Interviewer: The target is a DUF2249 domain-containing protein: MADLQLDLRGLAPPEPMERILQWLDAASAGETLLAHLPHTPYPLYDHLRLRRCHWECAEQADGSALLCVQRD

The starting binder is a nanobody: QVQLVESGGGVVQTGDSLMLSCTVSGHFFSVLAMGWFRQTPRKQREFVAAISSRGTTTIYGNSVKGRFTVSRDNAKNMVYLRMNSLKPEDTAVYFCAVRFFFGRDSIGAEEYKYWGQGTQVTVSS

Co-folded model of the target and the binder:
């Protein structure tokens, strides 16, 4: 997609979350991030709820997760 | 990065059934929503069907509701369109397309980011 795709599976907490929030705080409306995460990012969800965005997450069979986040 | 290839088009008779397939490259397929559109000469691209990333929610265009079924297989990176009770007015090039999120605005072609090249379906009377 026109936006950003990140593979964050090599990173230890809290770095995957910090990278996503850093991107989101700098994003313009309509910009979208696709991220591959080492696991379902439960701690991230409260941070996302406080921002103007929406997201979807799919847990993978290997325990990793795919995340799509769009700045509103 | 995301490539879509439609297949399964052809020439059929009124009343026949046909199944289109769309192969989607990339490993983010399971978080992406998908749609089917069709195009005839001299008309705008018409919405046919859309399906959510998990396959649990679908929307159909009024002209195809009850006759067409959209489905997906996330393990195979595939989206399908089963077309039953085909009519000459279903003759068109059919395109699959991907967008980030499913919603009621999924009927708008402008909301889709990547598109396939299309497959021709021709329905003879």
């Amino acid at each position: 997609m026109a936006d950003l795709q990140l593979d964050l599976r090599g990173l230890a907490p809290p770095e995957p979350m910090e990278r996503i929030l850093q991107w989101l705080d700098a994003a313009s409306a309509g910009e979208t991030l696709l991220a591959h995460l080492p696991h379902t990012p439960y701690p991230l969800y409260d941070h996302l709820r406080l921002r103007r965005c929406h997201w979807e997450c799919a847990e993978q069979a290997d325990g990793s997760a795919l995340l799509c986040v769009q700045r509103d | 990065q995301v490539q879509l290839v439609e297949s399964g088009g052809g020439v059929v008779q009124t009343g026949d059934s046909l199944m289109l397939s769309c192969t989607v490259s990339g490993h983010f397929f399971s978080v992406l929503a998908m749609g089917w559109f069709r195009q005839t000469p001299r008309k705008q691209r018409e919405f046919v069907a859309a399906i959510s990333s998990r396959g649990t929610t679908t929307i159909y265009g009024n002209s195809v509701k009850g006759r067409f079924t959209v489905s997906r297989d996330n393990a195979k990176n595939m989206v399908y369109l089963r077309m039953n009770s085909l009519k000459p007015e279903d003759t068109a090039v059919y395109f699959c397309a991907v967008r980030f999120f499913f919603g009621r605005d999924s009927i708008g072609a402008e909301e889709y980011k990547y598109w396939g090249q299309g497959t021709q379906v021709t329905v003879s009377s």

Where do they meet?

Designer: Mostly along the target's strands. All structures and binding changes here are computed predictions, unconfirmed by measurement. Numbering is sequential along each chain, with no antibody scheme, and residues are the nanobody's unless I assign them to the target.

In CDR1, the first binding loop, F28 rests on target Q5, L34, A35 and L66, and V31 on target A58, L66 and C68. In CDR3, F100 covers target M1, T32, L34 and C68, while F101 spans target H54 to E56 and C68 to Q70. Q1, H27 and S53 hydrogen-bond to target Q5, H36 and E56, respectively.

Interviewer: I can only afford mutants that improve binding. Does S30A+I107V qualify?

Designer: S30 in CDR1 grazes target A58, Q60 and L66; I107 in CDR3 makes no lasting contact. It qualifies: predicted binding goes up, making this the baseline, the design we build on and compare against. The contacts stay the same. Alanine may suit the nonpolar target L66 better, but neither mutation can claim the credit alone.

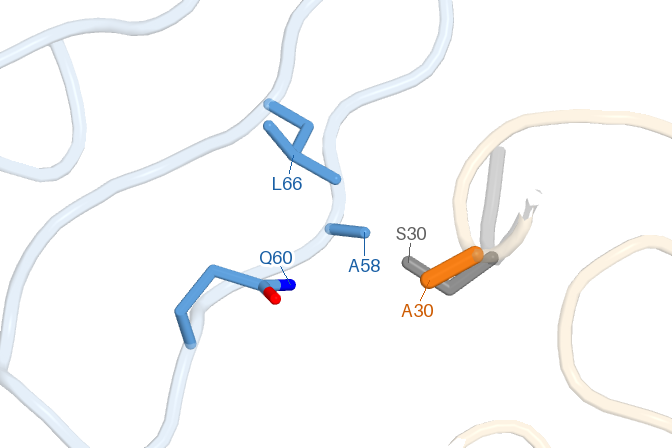
S30A beside target A58, Q60 and L66, with the old side chain gray, the new orange and target residues blue. In every panel, a dashed line is a polar contact in that particular model; the text follows the consensus of the predictions, so the two can differ.

Interviewer: Would A30L+V107T be preferred over the baseline?

Designer: A30 brushes that same patch, and V107 has no steady partner. No, the baseline is predicted to bind better. L30 settles against target L66 while T107 stays unengaged, so the contacts don't explain the loss.

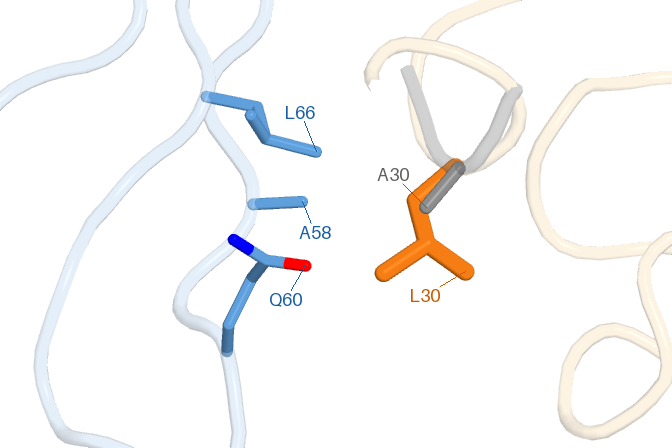
A30L beside target A58, Q60 and L66.

Interviewer: Does S52N+F100R do anything to binding?

Designer: S52 in CDR2 has no regular contact; F100 lies on target M1, T32, L34 and C68. Yes, it strengthens predicted binding and becomes the baseline. R100 forms a salt bridge with target D3 and a hydrogen bond to target T32, and V31 gains target L67. Pairing opposite charges plausibly helps, though N52, still without a partner, could contribute indirectly.

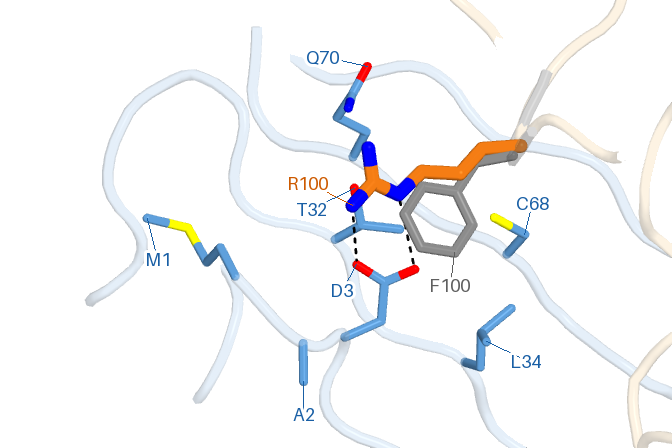
F100R among target M1, D3, T32, L34 and C68.

Interviewer: Is binding impaired by F28L+F101I?

Designer: F28 sits against target Q5, L34 to H36 and L66; F101 spans the strands carrying target W55 and V69. Yes, predicted binding is severely impaired. No reliable bound arrangement emerges. Smaller aliphatic side chains may fail to cover what the flat rings cover.

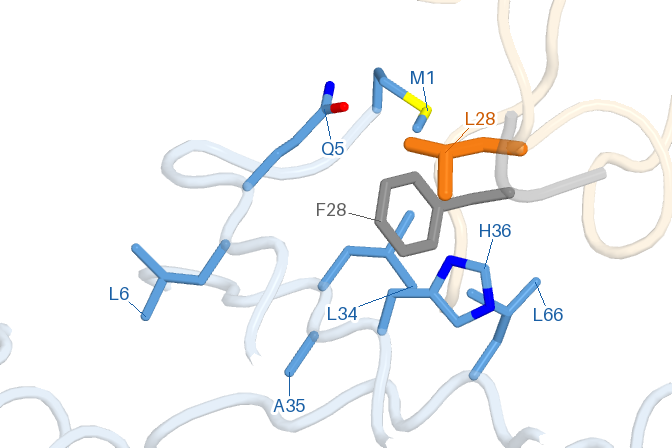
F28L near target Q5, L34, H36 and L66.

Interviewer: Does V31Y+R54Y sacrifice binding strength?

Designer: V31 nestles against target E56 to A58 and L66 to C68. R54 in CDR2 makes a salt bridge with target E56 and a hydrogen bond to target C57's backbone. Yes, much predicted strength is sacrificed, and the nanobody's placement becomes uncertain. Tyrosine may be too bulky at 31, but the two effects can't be separated.

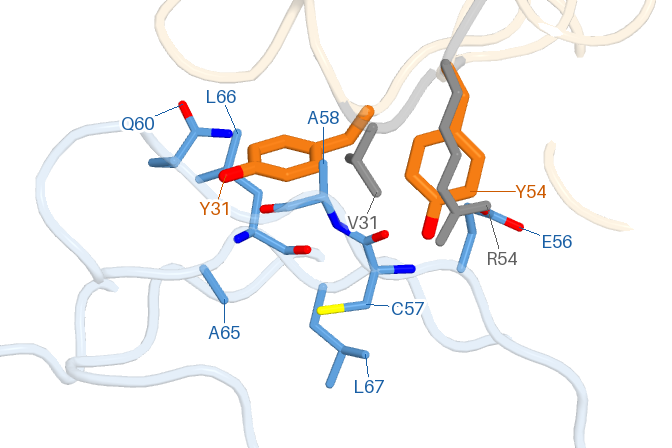
V31Y+R54Y laid onto the earlier design's pose, near target E56, C57 and L66.

Interviewer: Does A30I+R54T earn a place in my budget?

Designer: A30 skims target A58, Q60 and L66, while R54 holds target E56 and C57. It doesn't; predicted binding drops steeply, leaving no trustworthy contacts to read. Both replacements branch close to the backbone, which might distort their loops.

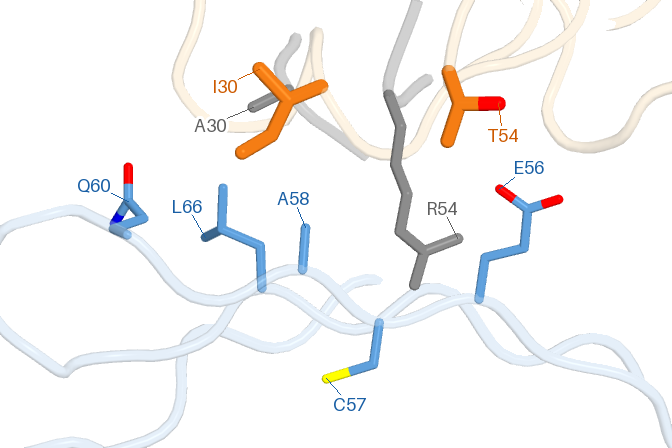
A30I+R54T with target E56, C57, A58, Q60 and L66.

Interviewer: Would you choose V31M over the baseline?

Designer: V31 sits between the strands bearing target C57 and L67. No, the baseline binds better in the prediction. M31 keeps target E56 and L66 to C68 but loses target C57 and A58. F101 gains target L34 and F102 reaches target H54 and W55, yet R54 and R100 lose their salt bridges. The longer side chain probably shifts the whole fit.

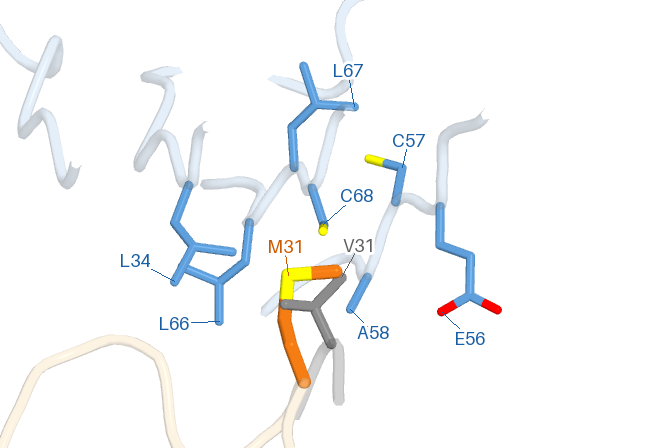
V31M among target E56, A58, L66, L67 and C68.

Interviewer: Does R54N affect binding at all?

Designer: R54 pairs with target E56 and bonds to target C57's backbone. Yes, modelled binding strengthens, and this becomes the baseline. N54 has no persistent contact, so contacts alone don't explain the gain. Perhaps the salt bridge doesn't repay the cost of immobilizing arginine and stripping away its water. Losing that bridge is therefore unlikely to explain the R54Y and R54T pairs by itself.

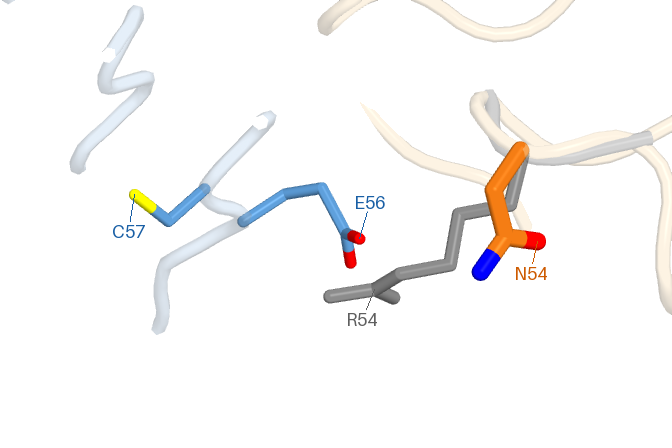
R54N beside target E56 and C57.

Interviewer: Does T57S impair binding?

Designer: T57 in CDR2 has no stable hold on the target. No, predicted binding is preserved. S57 has none either, so the missing methyl group probably matters little. Without a gain, the baseline keeps T57.

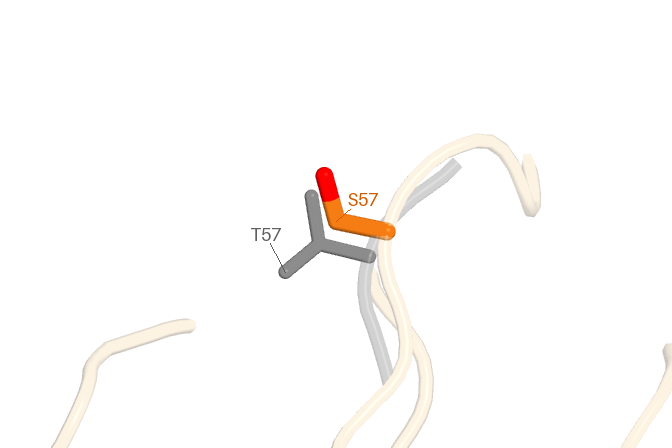
T57S, with no target residue close enough to draw.

Interviewer: Is any strength given up with T57S+G108E?

Designer: Neither T57 nor CDR3's G108 steadily touches the target. Yes, predicted strength falls sharply. The new residues stay unengaged, but R100 trades target D3 and T32 for a backbone hydrogen bond with target Q70, and V31 loses target L67. Since T57S alone is neutral, G108E is the likely cause, perhaps because CDR3 needs glycine's flexibility.

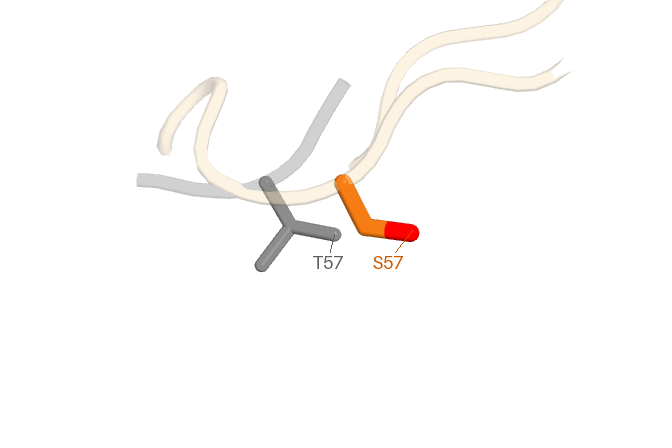
The T57S mutation of this pair, with no target residue in drawing range.

Interviewer: Does V31P+F101Y qualify as an improvement?

Designer: V31 and F101 both touch target E56 and C68, among others. It doesn't; computed binding is far weaker, with no dependable complex. Proline could bend CDR1, and tyrosine's hydroxyl could crowd the ring's site.

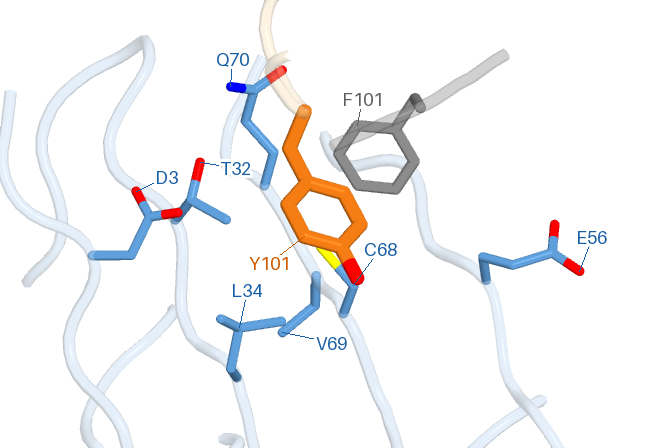
F101Y laid onto the earlier design's pose, near target E56, C68, V69 and Q70.

Interviewer: Which engages the target better, A30N+V31R or the baseline?

Designer: A30 lightly meets target A58, Q60 and L66, next to V31's seat around target C57 and L67. The baseline is predicted to, by a wide margin. The mutant finds no convincing position. A long, charged arginine may fit poorly in valine's place, though N30 could share the blame.

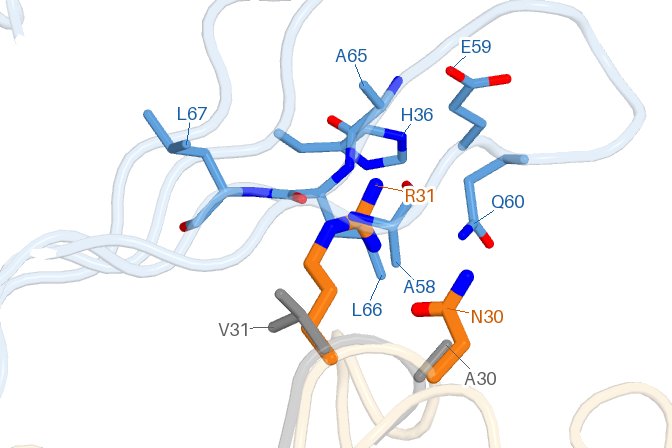
A30N+V31R laid onto the earlier design's pose, near target A58, Q60 and L66.

Interviewer: Does V31I+F101Y make any difference?

Designer: V31 lies against target E56 to A58 and L66 to C68, with F101 further along those strands. Yes, it greatly weakens predicted binding, and the docking is unresolved. Each side chain grows only a little, suggesting that at least one site has no room to spare.

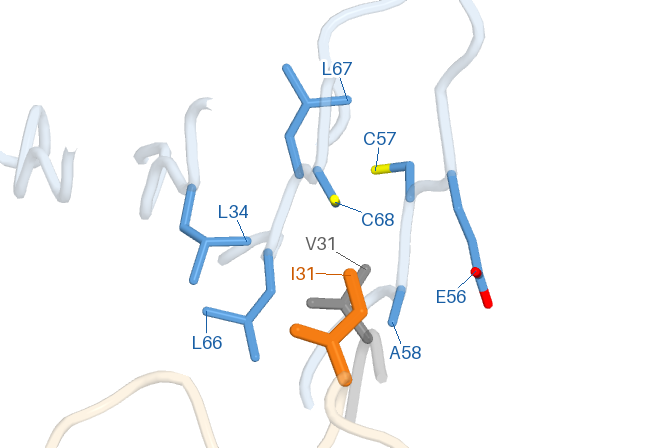
V31I among target E56, C57, A58, L66 and C68.

Interviewer: Does binding suffer with F28D+F101H?

Designer: F28 covers the patch around target L34 and L66, and F101 the one around target W55 and V69. Yes, it is expected to suffer badly. No bound geometry is credible. Burying charged aspartate or polar histidine in place of hydrophobic rings is probably costly.

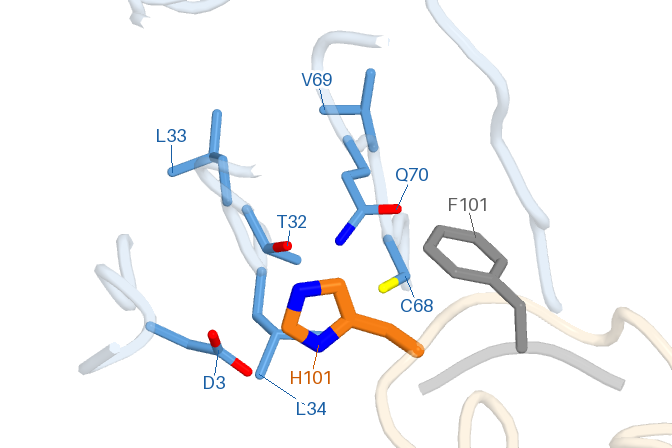
F101H laid onto the earlier design's pose, near target C68, V69 and Q70.

Interviewer: Does R100N sacrifice strength?

Designer: R100 leans on target T32 and pairs with target D3. Yes, the predicted loss is large, and the complex can't be placed reliably. This lone mutation shows that the position matters; asparagine presumably lacks the reach and charge to engage target D3.

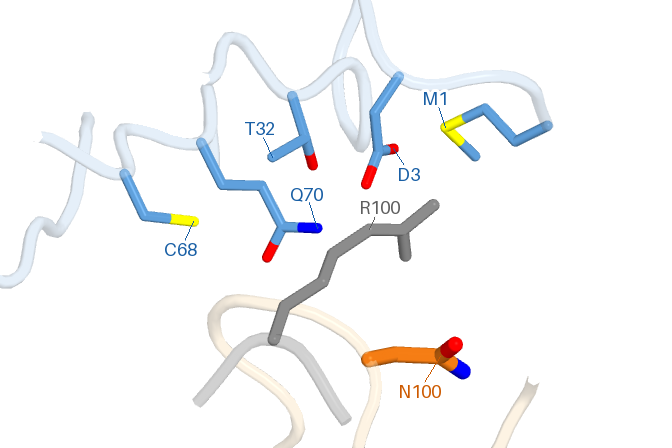
R100N laid onto the earlier design's pose, near target D3 and T32.

Interviewer: If I pay only for gains, does A30S+R100M make the cut?

Designer: A30 grazes target A58, Q60 and L66; R100 engages target D3 and T32. It doesn't; modelled binding goes far down. S30 hydrogen-bonds to target Q60, and M100 spreads over target M1, A2, T32, L34 and C68, while V31 loses target L67. The new contacts may not make up for the salt bridge, though restoring serine could also hurt.

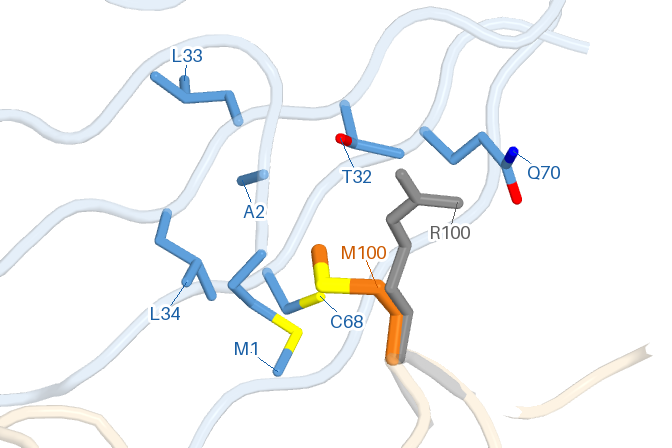
R100M among target M1, A2, T32, L34 and C68.

Interviewer: Is A30I+F101Y preferable to the baseline?

Designer: A30 just reaches the patch around target Q60; F101 covers target H54 to E56 and C68 to Q70. No, the baseline is predicted to bind far better. The mutant has no clear binding mode. Crowding is possible at either site, but neither mutation appears alone.

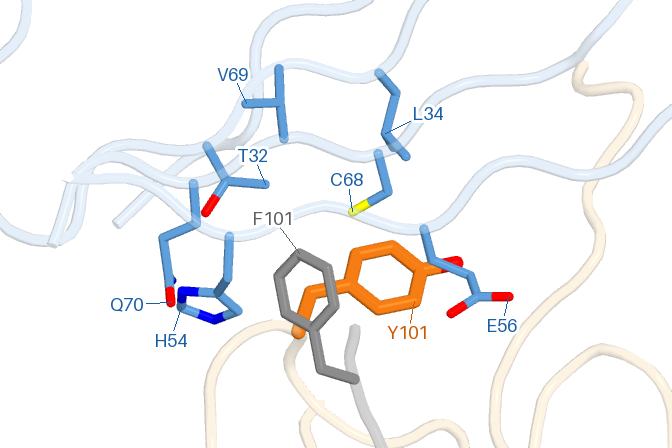
F101Y laid onto the earlier design's pose, near target H54, E56, C68 and Q70.

Interviewer: Does F28L alone do anything?

Designer: F28 contacts target Q5, L34, A35, H36 and L66. Yes, it weakens predicted binding drastically, leaving the interface undefined. Leucine is hydrophobic too, so this patch seems to need the ring's size and flat shape.

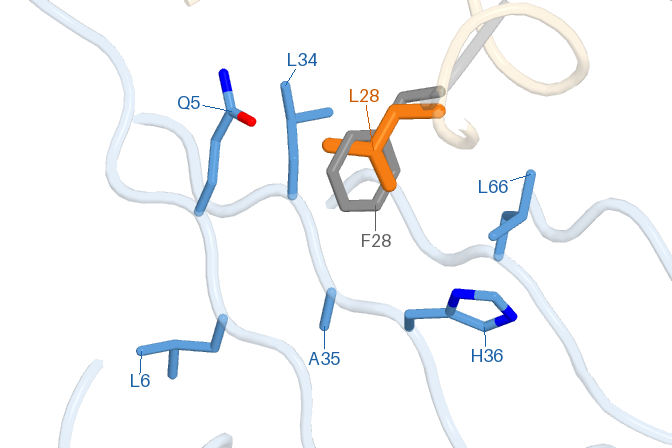
F28L beside target Q5, L34, A35, H36 and L66.

Interviewer: Is binding impaired by F28L+A30Y?

Designer: F28 occupies that same patch, and A30 brushes target A58, Q60 and L66. Yes, heavily, according to the prediction, which offers no firm placement. F28L alone could account for that, and tyrosine at 30 doesn't rescue it.

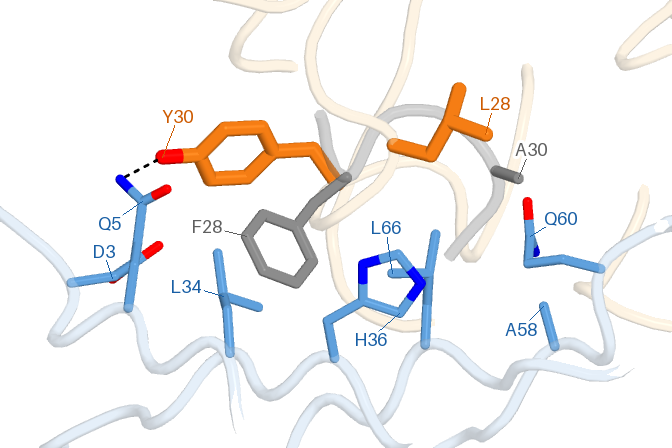
F28L+A30Y with target Q5, L34, H36, Q60 and L66.

Interviewer: Which design comes out best?

Designer: The one carrying S30A+S52N+R54N+F100R+I107V: QVQLVESGGGVVQTGDSLMLSCTVSGHFFAVLAMGWFRQTPRKQREFVAAINSNGTTTIYGNSVKGRFTVSRDNAKNMVYLRMNSLKPEDTAVYFCAVRRFFGRDSVGAEEYKYWGQGTQVTVSS

It is predicted to bind far better than the starting nanobody, with moderate confidence in its interface.

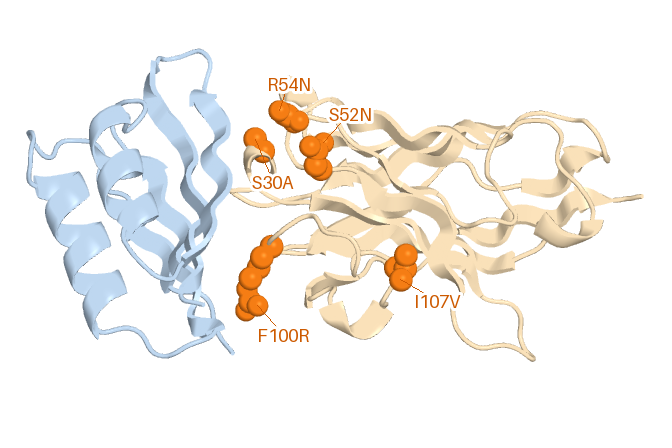
The final complex, with the target pale blue, the binder pale orange and side chains that differ from the start as orange spheres.

Interviewer: So what does this target want from a binder?

Designer: The predictions favor closely fitting hydrophobic side chains across its strands, with a positive charge alongside. That means phenylalanine at 28 against target L34 and L66, compact valine at 31 by target C57 and L67, and arginine at 100 reaching target D3. Phenylalanine at 101 is favored too, though it only ever changes alongside another position. Around these, H27 and S53 hydrogen-bond to target H36 and E56, and K113 to target M1's backbone.

The predictions also prefer asparagine to arginine at 54 and, less certainly, a small alanine at 30. They argue against replacing either ring, enlarging 31, removing the charge at 100, or exchanging G108 for glutamate, even though that glycine has no steady contact with the target.